Let's begin on the surface of thioredoxin, at the patch our binder covers. It is made of loops and parts of helices, and it offers a mixed chemistry: a tryptophan beside a cysteine, a stretch with glutamate, glutamine and small residues, and a loop where isoleucines mingle with polar side chains.

Here is the target: MATIDVTEDTFEETVTGEGITLVDAWADWCGPCKRFAPVFEKASEEHTDATFAKLDTEANQGLAAALEIQSIPTLMVFRDGILVFREAGALPPAALEDLIKQVKDLDMDEVRRQVDEQNAQG

And here is the starting design, a helical minibinder of 93 residues: SKNYEELKKELIRIFKEAVKHRDPGDPKEREIYRLFMKHVYLLPKIMEEGDEEAREMFKETLEELLELVKGAPEIFREKAERVKELYDEYLNQ

Computed backbone of the complex, before any changes:
């Protein structure tokens, strides 16, 4: 019961904070999105140390285009403001749990170093 | 396989071109964009998952789009016809 809705106006502030933010991009007509929604909601109740955000792609067309969302559902995971996972498709509960554990275990000093190297080179 | 990857790329290109001409303050053009976007989102369900309901929804969405673009700027009609050609060639089996 801890999911929030994000919009074009709130997306950046939602995903740039410290910690883990998961974003579920969806649309009302999308059957797989509807089947994933309870999995996402349940995870939000079990991982209260992370932010679980819902992105309605039809209400936020410009944001969905800017994020280059080409399939739904799409799950994005940010840690400390860095996009660290992005995949199209719904995850089963066990896979979502494993993903969250992997994100928590990331070496964020190494991740930041790689991002800094990419920015310096280009 | 390869034909489906090319179809996916072509639909995305059509969608991006439609987005560039969309007036976000115009409700009709927002709806046109929504229908183009919906085709892009439906295609993987059809091609990768064999989802027959998604295939029917693609067809129904296309019929709605073709009707909606009547009286819209030519670019939207041209792009909607391209979607119809792709549908007839790759998906209408």

The binder meets this patch mainly through its second helix, with further contacts from helix 1, helix 3 and a loop. Every effect on binding we discuss is a computational judgment of a predicted interface, so neither the structures nor the outcomes are measured. Each trial makes a mutation in the best design so far, which we call the working design, and is compared with it.

## Trial 1: R22V

R22V, in a binder loop, is predicted to impair binding severely. The arginine makes a hydrogen bond to target Q61, while the valine variant cannot be placed reliably on the target. With no new contacts to read, we can only infer that a short, branched, nonpolar side chain suits this loop poorly. We keep R22.

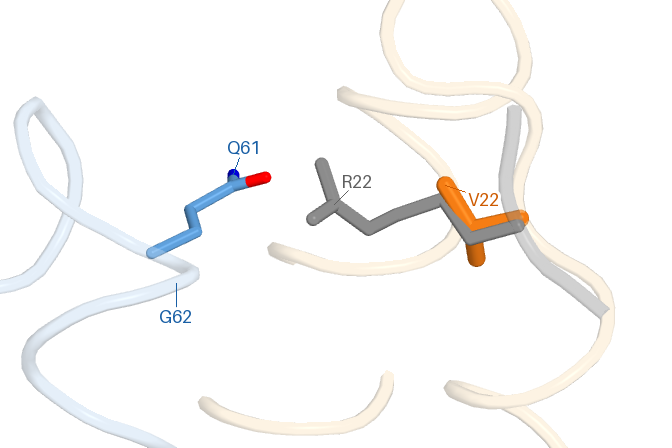
R22V laid onto the earlier design's pose near target Q61 and G62, with the old side chain gray, the new one orange and target residues blue. These views use one predicted model apiece and draw its polar contacts as dashes; the description keeps to bonds found in a majority of the models.

## Trial 2: Y41H

On helix 2, Y41H is expected to hurt binding badly. The tyrosine lies against target W29, T57 and the loop from I69 through I72. With histidine, no trustworthy pose emerges. Its ring is smaller and more polar, and it probably cannot fill this partly hydrophobic site. The tyrosine stays.

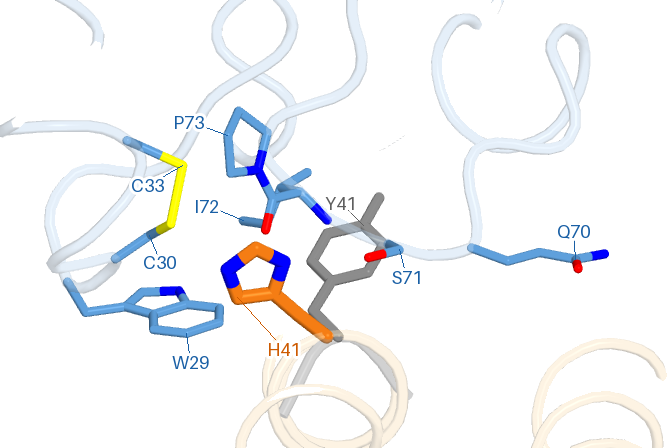
Y41H laid onto the earlier design's pose, with target W29, C30 and Q70 through P73.

## Trial 3: I12F

Over on helix 1, I12F is predicted to improve binding. Isoleucine touches target Q70, and phenylalanine reaches E68 as well, plausibly because a broad ring covers more of the loop. Elsewhere, binder R22 trades its hydrogen bond with target Q61 for a salt bridge with target E8, and binder Y33 loses its bond to the Q61 backbone. F12 joins the working design.

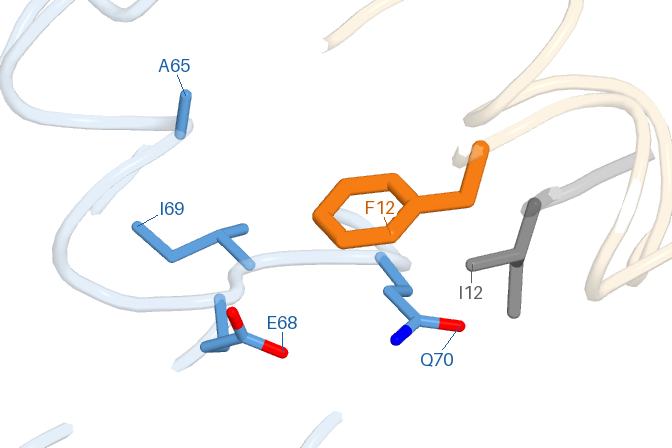
I12F beside target A65, E68, I69 and Q70.

## Trial 4: K45M

K45M, on helix 2, is expected to help binding. Lysine donates a hydrogen bond to the backbone of target I72. Methionine gives that up and settles against target W29 and C30. Its flexible, sulfur-containing side chain is a natural partner for an aromatic ring, and that packing seems to be worth more than the lost bond. We carry M45 forward.

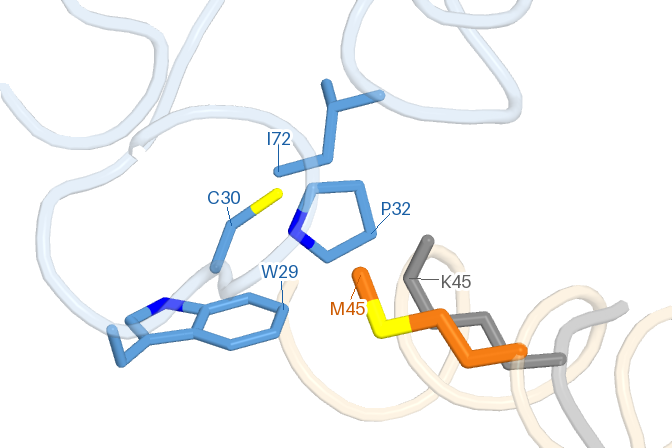
K45M with target W29, C30, P32 and I72.

## Trial 5: R22K

Back in the binder loop, R22K is predicted to leave binding about the same. In the working design's model, the arginine is again bonded to target Q61, whereas lysine finds no lasting partner. So that bond looks dispensable. Set beside valine, this suggests that the position favors a long, flexible, positively charged residue. We stay with arginine.

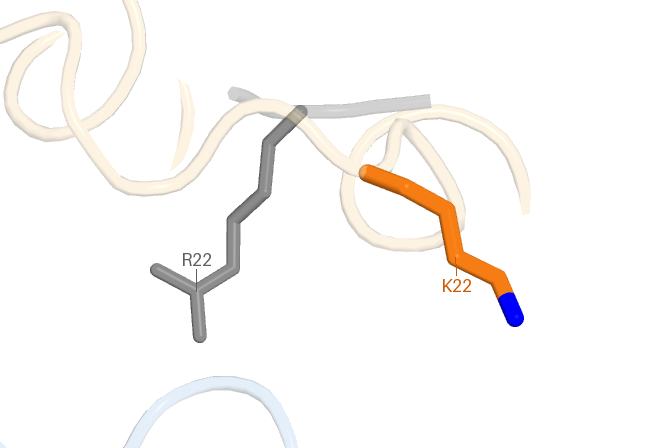
R22K, with the old binder laid onto the new pose and no target residue near enough to draw.

## Trial 6: Y41I

Y41I is predicted to impair binding sharply. Tyrosine spans the space between target W29, T57 and the I69 to I72 loop, and with isoleucine the binder's placement becomes uncertain. Being hydrophobic is apparently not enough here, perhaps because a branched side chain lacks the reach and flat face of the ring. The working design is unchanged.

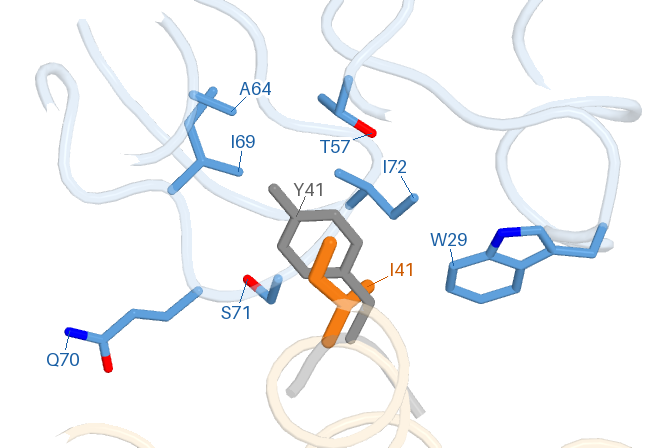
Y41I among target W29, T57, A64 and I69 through I72.

## Trial 7: K38R

K38R, on helix 2, is expected to hurt binding. Both side chains rest on target W29. Arginine adds a salt bridge to target E58, and binder Y41 gains a hydrogen bond to the backbone of target I69. These contacts don't explain the outcome, and they remind us that extra bonds need not make a better interface. We retain lysine.

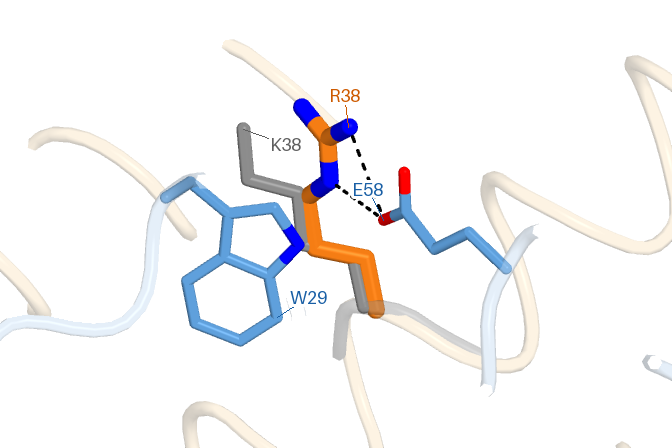
K38R next to target W29 and E58.

## Trial 8: R30F

Earlier along helix 2, R30F is predicted to impair binding greatly. Binder R30 bonds to target Q61 through its own backbone, which phenylalanine could do in principle, yet the variant has no dependable pose. The contact alone gives no explanation, though a bulky nonpolar ring may be a poor substitute for a positive charge near target E58. R30 remains.

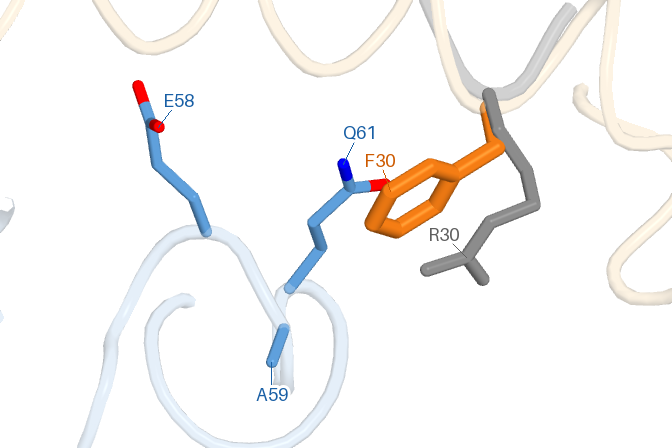
R30F laid onto the earlier design's pose, near target E58, A59 and Q61.

## Trial 9: Y41F

With Y41F, binding is expected to be essentially unchanged. Phenylalanine meets the same target residues as tyrosine: W29, T57 and I69 through I72. Together with histidine and isoleucine, this suggests that the six-membered aromatic ring does the work and the hydroxyl adds little. The working design keeps Y41.

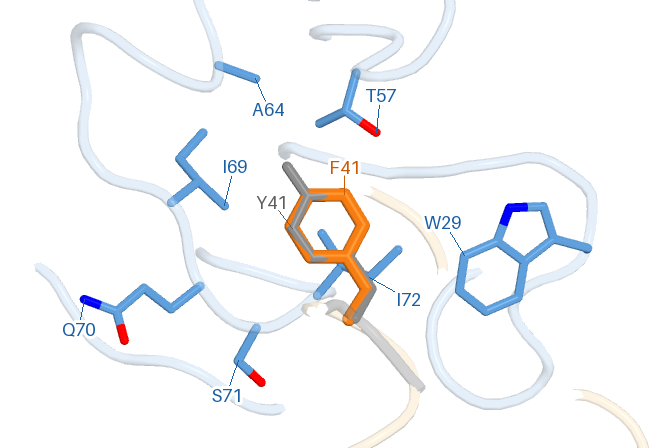
Y41F among target W29, T57, A64 and I69 through I72.

## Trial 10: R34Y

R34Y, on helix 2, is predicted to impair binding. Arginine lies along target E58 and forms a salt bridge with it. Tyrosine still touches E58, and it also contacts target Q61 and hydrogen-bonds to target W29, while binder M37 loses touch with E58. The new contacts seem not to repay the lost charge pair, so we keep R34.

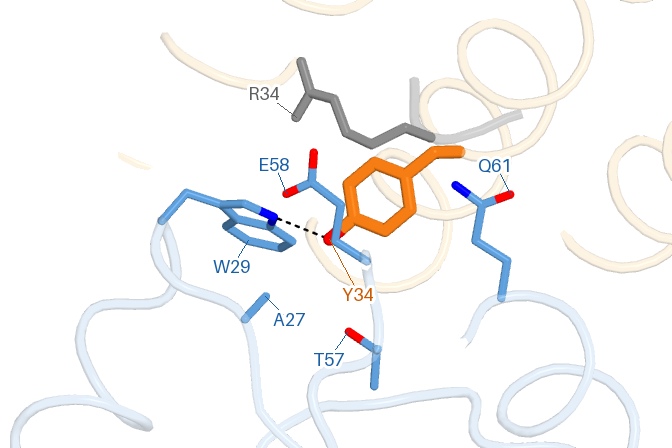
R34Y with target W29, T57, E58 and Q61.

## Trial 11: M37Q

One helical turn along, M37Q is expected to help binding. Methionine rests against target T57 and E58. Glutamine gives up E58 but stays on T57 and hydrogen-bonds to its backbone, and binder F15 picks up target Q61. The likely advantage is an amide that satisfies a backbone group from a side chain of similar length. Q37 enters the working design.

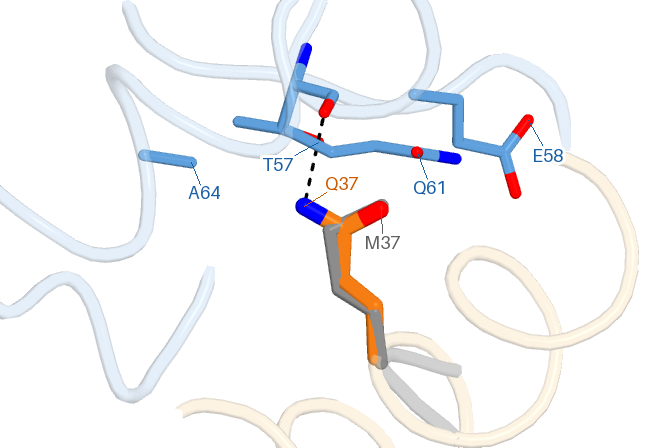
M37Q with target T57, E58, Q61 and A64.

## Trial 12: V40I

V40I, also on helix 2, is expected to hurt binding. Either residue sits against target Q70, but contacts shift on helix 1: binder V19 gains target A65, and binder F15 loses target Q61. Perhaps the extra carbon nudges the binder out of a snug fit. Valine stays.

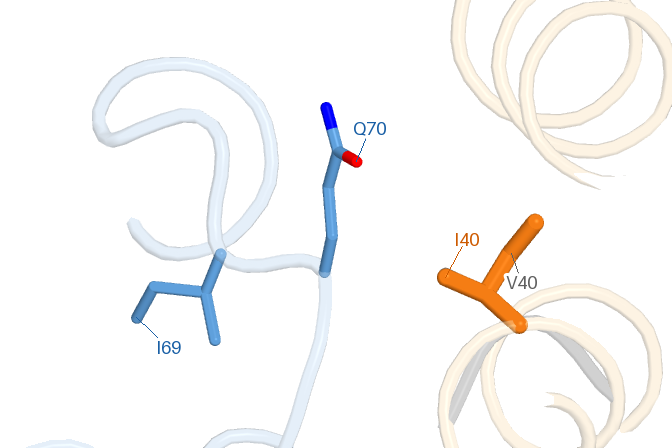
V40I beside target I69 and Q70.

## Trial 13: R34H

R34H is predicted to impair binding by a wide margin. Histidine remains against target E58, but a hydrogen bond replaces the salt bridge, and binder F15 comes away from target Q61. Histidine is shorter than arginine and mostly uncharged, which again points to the charge pair. Why it fares so poorly compared with tyrosine is unclear from the contacts. We keep arginine.

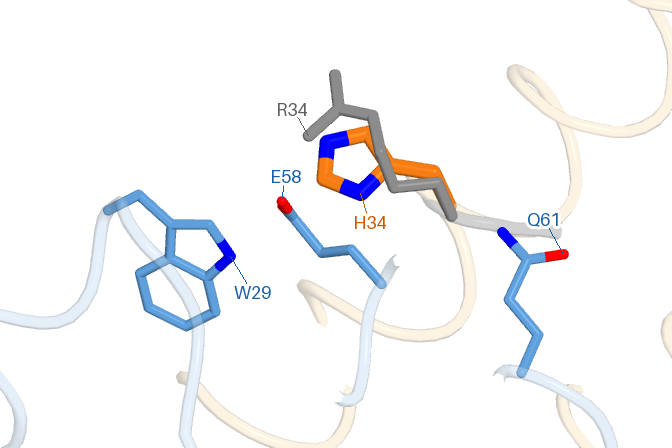
R34H near target W29, E58 and Q61.

## Trial 14: Q37N

Q37N is expected to hurt binding. Glutamine reaches the backbone of target T57, while asparagine, the same amide on a shorter stalk, holds no consistent contact. Binder M45 gains target P32, but binder F12 loses target E68, and binder F15 loses target Q61 and A65. Reach appears to matter as well as polarity, and Q37 stays.

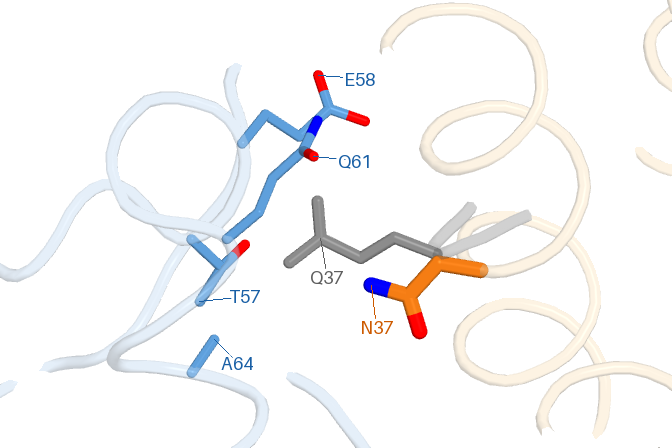
Q37N with target T57, E58, Q61 and A64.

## Trial 15: R34L

R34L is predicted to impair binding. Leucine leans on target E58 and Q61 but cannot form arginine's salt bridge, and binder F15 loses its contact with Q61. Aromatic, polar and aliphatic replacements have all kept touching E58 and all fallen short, so the positive charge is probably what they lack. R34 holds its place.

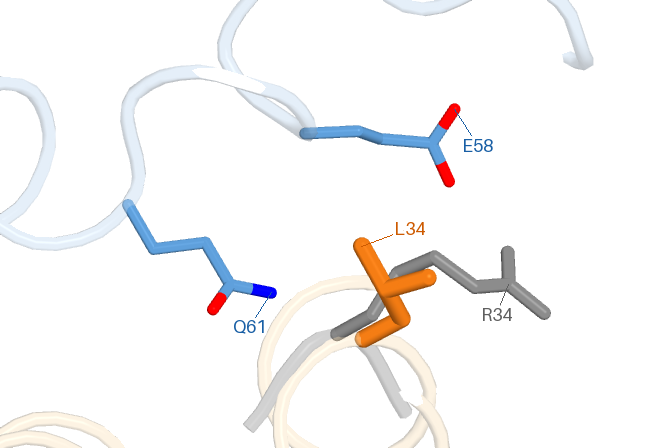
R34L beside target E58 and Q61.

## Trial 16: Y33V

Y33V, on helix 2, is predicted to improve binding. In the working design the tyrosine only grazes target Q61, whereas valine packs against it. Binder R22 makes its hydrogen bond to Q61 once more, binder F15 leaves Q61, and binder Q37 shifts its packing from target T57 to E58. A compact side chain may let Q61 nestle in more comfortably. We carry V33 forward.

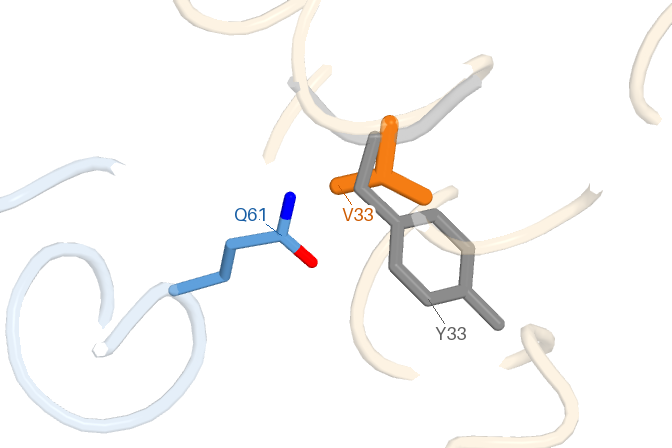
Y33V next to target Q61.

## Trial 17: V19Q

On helix 1, V19Q is expected to make little difference to binding. Valine contacts target Q61, glutamine extends to G62 as well, and binder F15 returns to Q61. The position seems to tolerate either polarity, with no clear reward for the added contacts. We keep V19.

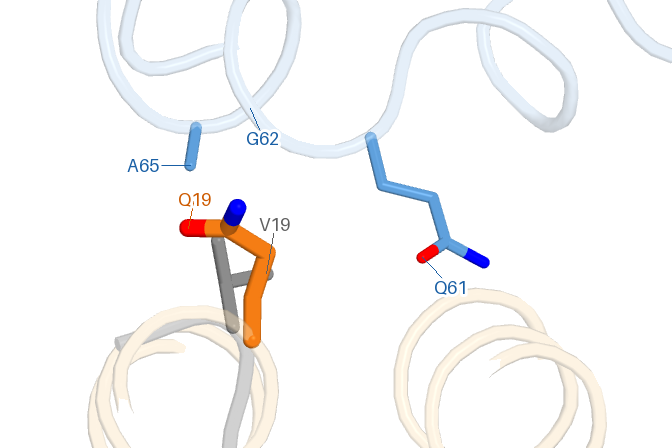
V19Q with target Q61, G62 and A65.

## What this target wants

The best design of the series combines I12F, Y33V, M37Q and K45M. It is predicted to bind far better than the start, and its interface is modelled with confidence.

Here is its sequence: SKNYEELKKELFRIFKEAVKHRDPGDPKEREIVRLFQKHVYLLPMIMEEGDEEAREMFKETLEELLELVKGAPEIFREKAERVKELYDEYLNQ

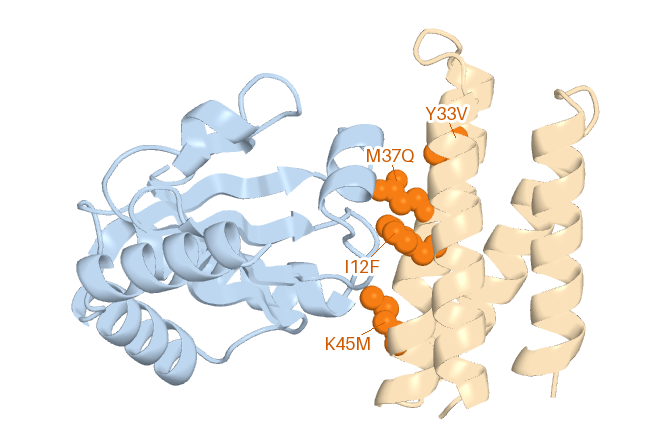
The whole final complex, with the target pale blue, the binder pale orange and the side chains that differ from the start as orange spheres.

So what do the predictions favor? First, a tyrosine or phenylalanine ring at binder position 41, lying between target W29, T57 and the I69 to I72 loop. They also favor packing around that tryptophan, where methionine at 45 joins binder K38, L42 and M57, and a phenylalanine at 12 to cover target A65, E68 and Q70.

Next, they favor polar side chains with enough reach: arginine at binder position 34 to pair with target E58, and glutamine at 37 to bond to the backbone of target T57. Around target Q61, they prefer the binder to carry a compact valine at 33, arginine at 30, and arginine or lysine at 22.

The choices to avoid are histidine or isoleucine at binder position 41, an uncharged residue at 34, a shortened amide at 37, valine at 22 and phenylalanine at 30. Even the conservative mutations K38R and V40I are expected to hurt binding, so on this surface a similar side chain or an added contact is no guarantee of a better fit.